Nanobody variants against RecO

The target is the DNA repair protein RecO from Balneolaceae: MITKTEAIVLRSVDFQESSLIVTLFTRKHGKVAVIAKGARRPKSKLAAFFVPGQILEAVIFMKETREVQTLSDVSYLLKLDNLRTDLEKMALSVTALELTSQIIHSHEPNEDLFQLLVKMLSWINDREHVSRIMFPYLQIRLADAAGVGLQPDTTISNDSGTESGSGYMNIESGTISEIAEGSESIRLTPLQFAFVRESLHSMNSGIFTLKLSQSELSELIEYLDRYFRYHFEGTRPRKSDAIFEQILKN

The starting nanobody, numbered sequentially rather than by an antibody scheme: QVQLQESGGGLVQAGGSLRLSCTTSGFKFIAYTMSWFRQAPGEEREFVGAIRLFGGETDYADSVKGRFTISRDNAKNTFYLQMNSLKTEDTAVYYCARLPDPDLFDDFDVWGQGTQVTVSS

All structures and binding changes here are computed predictions, not measurements.

Is the I30F, F105S variant predicted to be better than the start, worse, or tied? Worse. In the starting binder, Ile30 rests on RecO's Leu77 and Leu78, and Phe105 on RecO's Trp123, Met134 and Phe208. Serine probably covers that second hydrophobic patch poorly, but the variant has no reliable pose, and either swap could be responsible.

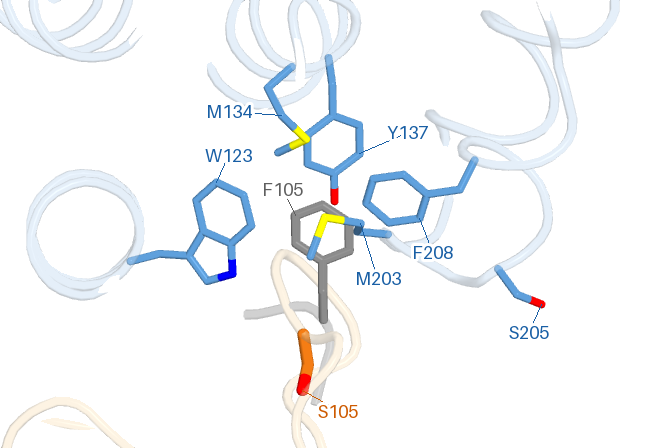
F105S, with the old side chain in gray, the new in orange, and target residues including Trp123, Met134 and Phe208 in blue. Here and below, any dashes link polar atoms that lie close in one sampled model; the text goes by what most predictions agree on, which may be fewer bonds.

Is the F54Y, D103E variant predicted to be a poorer binder than the running best? Yes, a poorer one. The binder's Phe54 sits against RecO's Ile55, Phe114 and Val118, while its Asp103 forms salt bridges with RecO's Lys119 and Arg141. An added hydroxyl or a longer acid may spoil these fits, though the new contacts are uncertain.

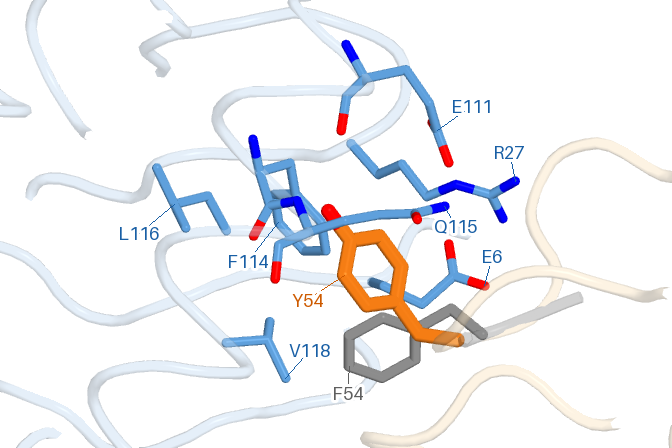
F54Y laid onto the earlier pose, near target Glu6, Phe114 and Val118.

Does the F54L, G56S variant bind more tightly in the prediction? Yes, and it becomes the running best. Leu54 keeps the ring's contacts with target Phe114 and Val118, exchanging the others for Arg27. Where Gly56 only grazes target Arg27, Ser56 hydrogen-bonds to target Gln115. The smaller hydrophobe, the new bond or both may help.

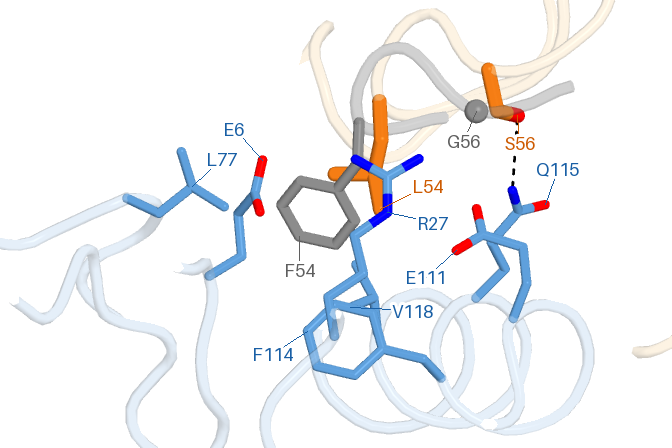
F54L and G56S with target Arg27, Phe114, Gln115 and Val118.

Which predicted tag fits the K28M, F105N variant: better, worse or tie? Worse. Met28 stays against target Leu78 and Asp126 but loses Leu80. Asn105 hydrogen-bonds to the backbone of target Asn204 while giving up Trp123, Met134 and Phe208, which suggests that a polar bond is a poor substitute for the ring's packing.

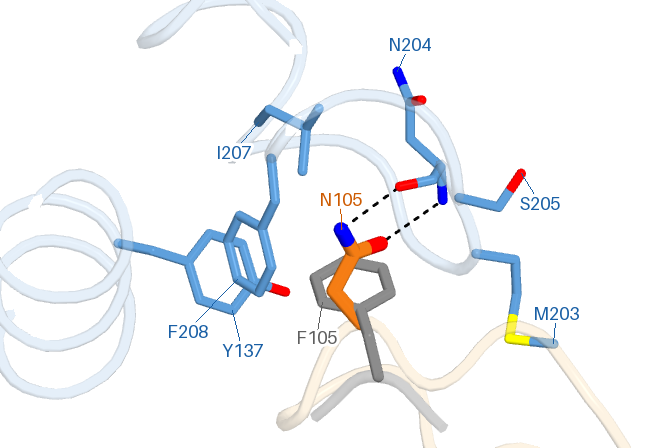
F105N near target Tyr137, Asn204 and Ile207, with the old binder laid onto the new pose.

Is the S56D, L104F variant expected to bind more poorly than the running best? Yes, more poorly. Asp56 trades serine's bond to target Gln115 for a salt bridge with Arg27, but lies near RecO's Glu6, which may repel it. Phe104 adds target Met120 and Met203 to leucine's contacts, while the binder's Lys28, Arg52 and Leu53 lose contacts elsewhere.

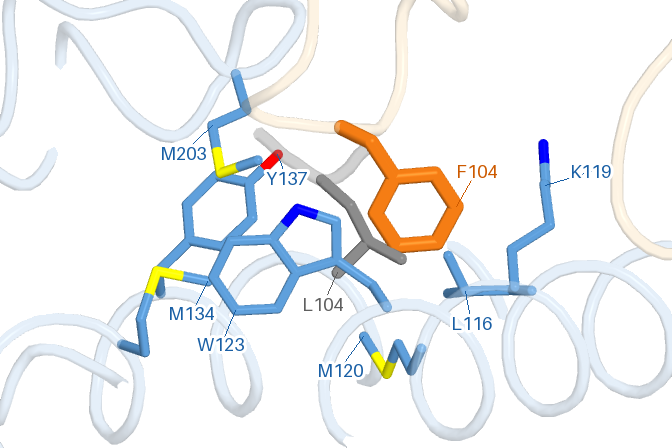
L104F with target Lys119, Met120, Trp123 and Met203.

Is the L53S, D103W variant predicted to hold RecO more tightly? No, far less tightly, and it cannot be placed with confidence. Leu53 lies against target Gln115, Val118 and Lys119, and serine offers them less surface. Tryptophan at 103 brings bulk but no charge to pair with target Lys119 and Arg141.

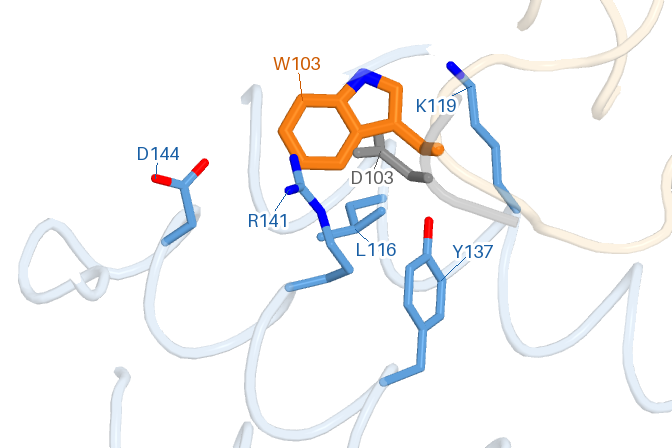
D103W with target Leu116, Lys119 and Arg141.

Does the I30L, F105I variant come out better, worse or tied in the prediction? Worse. Leu30 keeps target Leu78 but loses Leu77. Ile105 retains much of phenylalanine's patch, yet no longer packs against target Trp123 or Asn204. Both swaps preserve hydrophobic character, so shape seems to matter too.

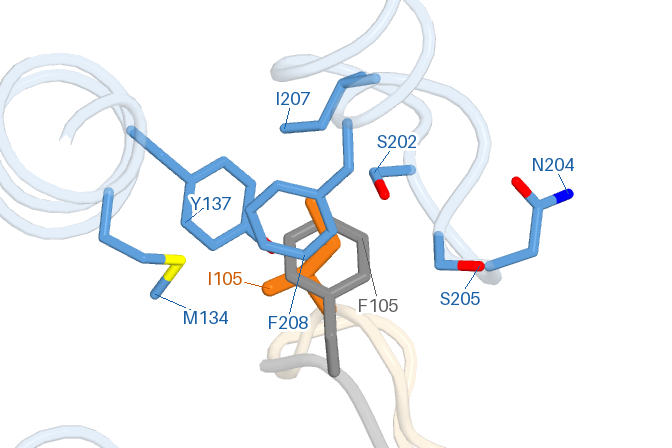
F105I with target Met134, Tyr137, Ile207 and Phe208.

Is the L53N, D103Y variant a poorer binder as modelled? Yes, far poorer. Asparagine puts a polar group where leucine meets target Val118, and tyrosine cannot replace aspartate's salt bridges to target Lys119 and Arg141. Both are plausible costs, though there is no dependable structure to check them against.

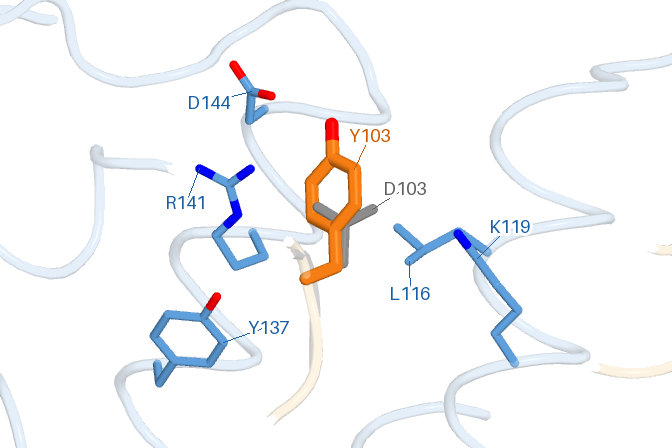
D103Y with target Lys119, Tyr137 and Arg141.

Is tighter binding predicted for the P100Y, L104W variant? Yes, far tighter, and both swaps carry forward. Pro100 only brushes target Met203, and Tyr100 only brushes target Ser202. Trp104 meets the same target residues as leucine, Lys119 and Trp123. These contacts do not explain so large a gain. Shifts elsewhere may contribute: the binder's Arg52 moves its salt bridge from target Asp112 to Glu111, and its Leu53 backbone bonds to target Arg27.

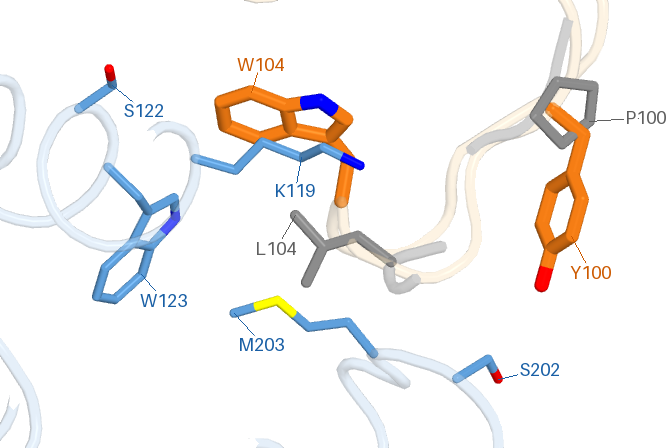
P100Y and L104W near target Lys119, Trp123 and Ser202, with the old binder laid onto the new pose.

Better, worse or tie: what is predicted for the K28T, W104A variant? Far worse, with no trustworthy pose. Threonine cannot reproduce Lys28's salt bridge to target Asp126, and alanine is probably too small to cover target Lys119 and Trp123 as tryptophan does.

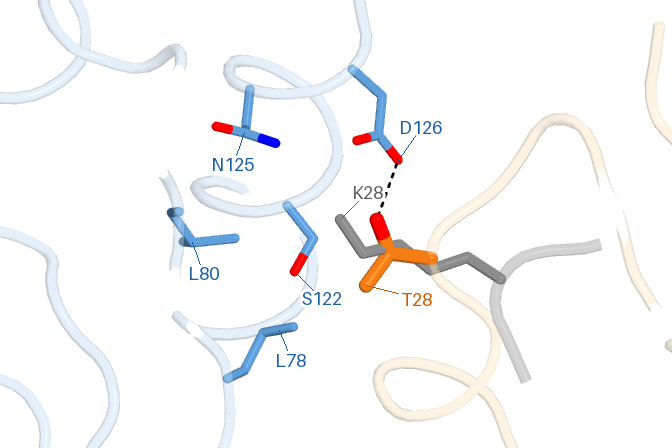
K28T with target Leu78, Ser122 and Asp126.

Is the G55R, D103T variant predicted to be a weaker binder than the running best? Yes, far weaker, and its placement is unresolved. Gly55 lies at the edge of contact with target Glu6, where arginine could offer an opposite charge but may not fit. Threonine at 103 removes the charge that pairs with target Lys119 and Arg141.

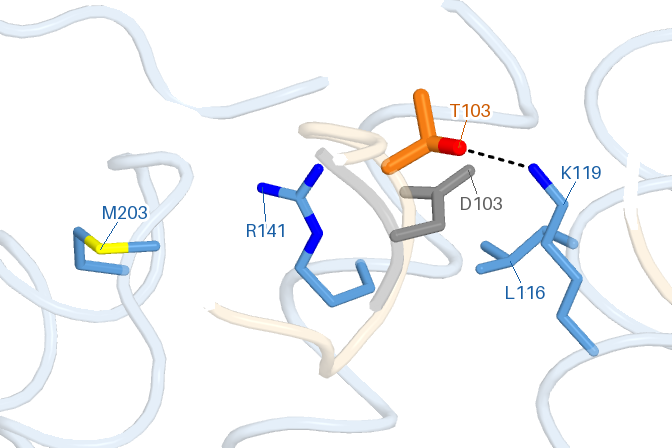
D103T with target Leu116, Lys119 and Arg141.

Does the A31E, P102N variant bind more tightly as modelled? No, far less tightly. Ala31 skims target Lys119 and Ser122, while Pro102 rests on target Ser202 and shares a backbone hydrogen bond with Met203. Glutamate may crowd its site, or losing proline may loosen the binder's CDR3 loop, but no firm pose settles the matter.

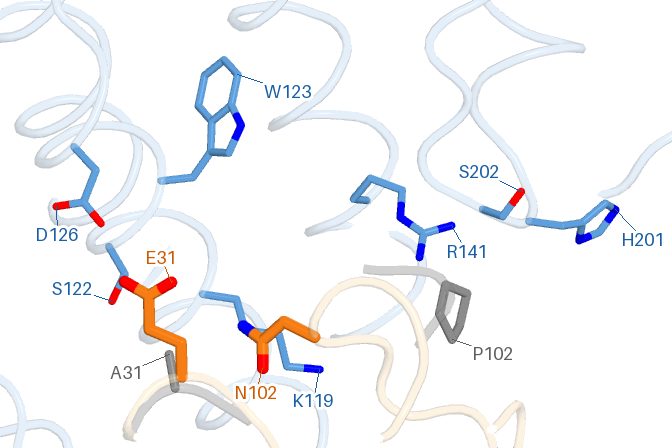
A31E and P102N laid onto the earlier pose, near target Lys119, Ser122 and Ser202.

Is the prediction for the A31I, W104L variant better, worse or a tie? Better, making it the running best. Ile31 packs against target Ser122, which alanine hardly reaches, and the binder's Lys28 gains a hydrogen bond to that serine. Leu104 keeps target Lys119 but loses Trp123. Fuller packing at 31 may explain the gain, and tryptophan at 104 appears dispensable in this setting.

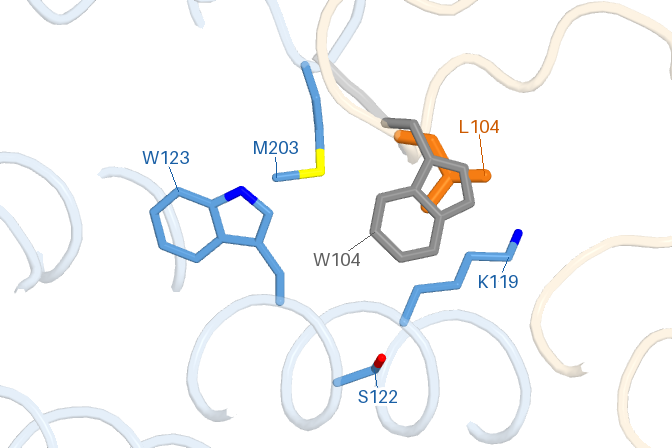
W104L with target Lys119, Ser122 and Trp123.

Is poorer binding expected of the K28T, L53P variant? Yes, far poorer. Thr28 makes a hydrogen bond to target Asp126 in place of lysine's salt bridge. Pro53 stays on target Gln115 but loses Val118, Lys119 and the backbone bond to Arg27. The binder's Arg52 also parts from target Glu111, and new CDR3 contacts apparently fail to compensate.

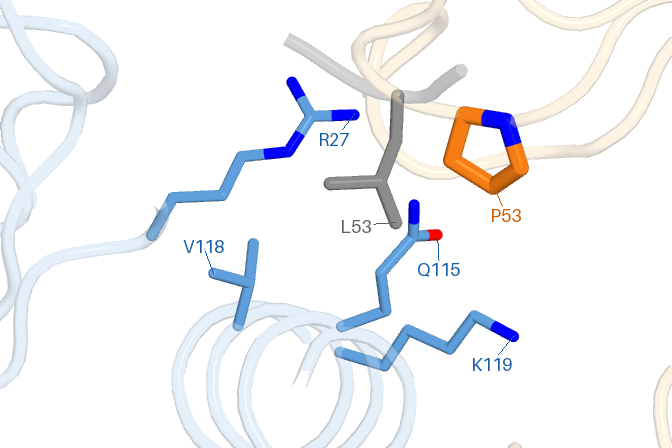
L53P with target Arg27, Gln115, Val118 and Lys119.

Is the I30S, Y100G variant computed to bind more tightly than the running best? No, far less tightly, and its pose is uncertain. Serine removes the hydrophobic side chain that meets target Leu78. Tyr100 makes only glancing contact with target Ser202, so any cost of glycine there may come from a more flexible loop.

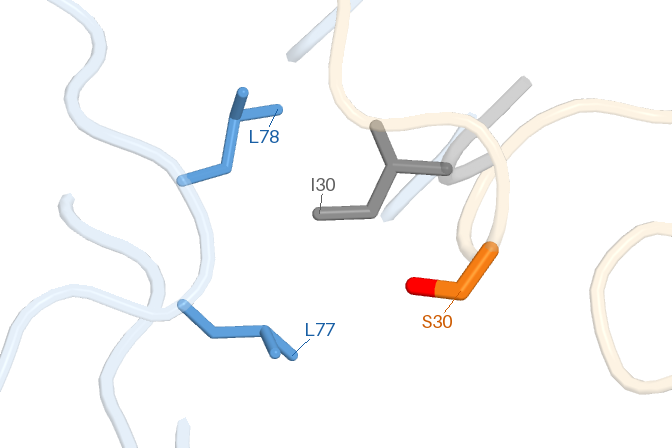
I30S with target Leu77 and Leu78.

How does the prediction tag the L104W, F105E variant: better, worse or tie? Worse. Trp104 regains target Trp123, but Glu105 holds only target Met203 out of phenylalanine's broad patch, and the binder's Asp106 loses its hydrogen bonds to target Ser205. A charge facing that largely hydrophobic surface is the likelier problem.

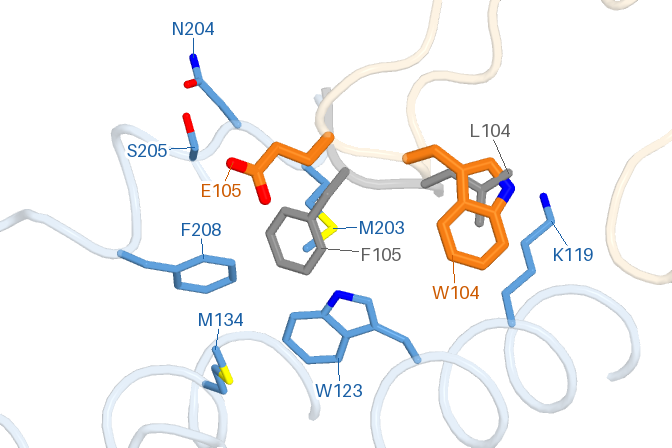
L104W and F105E with target Trp123, Met134, Met203 and Phe208.

Is the L53D, D106L variant predicted to be a poorer binder? Yes, far poorer. Asp53 gains a salt bridge with target Arg27, but loses leucine's packing and approaches the like charge of target Glu111. Leu106 hardly reaches target Met203 and lacks aspartate's hydrogen bonds to Met203 and Ser205. Each site seems to prefer its previous chemistry.

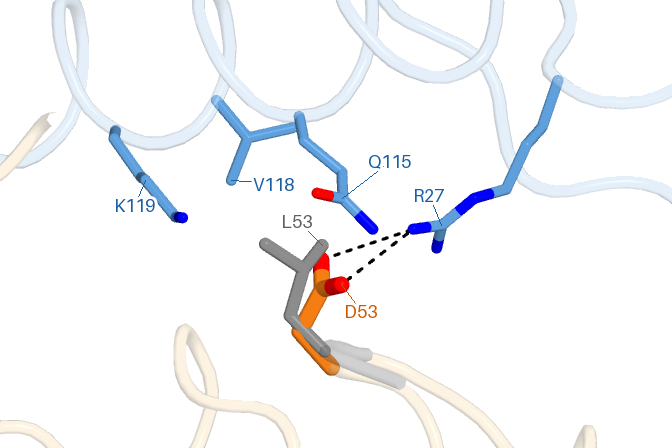
L53D with target Arg27, Gln115, Val118 and Lys119.

The best design overall carries A31I, F54L, G56S and P100Y, has a confidently modelled interface, and is predicted to bind far better than the start: QVQLQESGGGLVQAGGSLRLSCTTSGFKFIIYTMSWFRQAPGEEREFVGAIRLLGSETDYADSVKGRFTISRDNAKNTFYLQMNSLKTEDTAVYYCARLYDPDLFDDFDVWGQGTQVTVSS

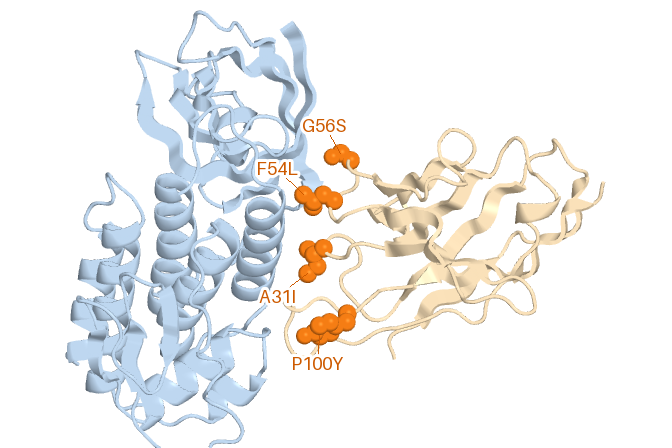
The final complex, with RecO in pale blue, the binder in pale orange and the side chains that differ from the start as orange spheres.

The predictions favor a CDR3 that combines charge with hydrophobic packing, although the swaps come in pairs and each position's role is inferred. Asp103 supplies a short acid for target Lys119 and Arg141, and Phe105 an aromatic ring for target Trp123, Met134, Ile207 and Phe208. Around them, the favored binder has tyrosine at 100, proline at 102, leucine or tryptophan at 104, and aspartate at 106 to bond with target Ser205.

In CDR1, the predictions favor Lys28 opposite target Asp126, with isoleucines at 30 and 31 against target Leu78 and Ser122. In CDR2, they favor leucines at 53 and 54 around target Val118, flanked by Arg52 pairing with target Glu111 and Ser56 bonding to target Glu6. They argue against replacing Asp103 or Phe105 even with similar residues, putting polar residues or proline at binder position 53, and placing acids beside RecO's Glu6 or Glu111.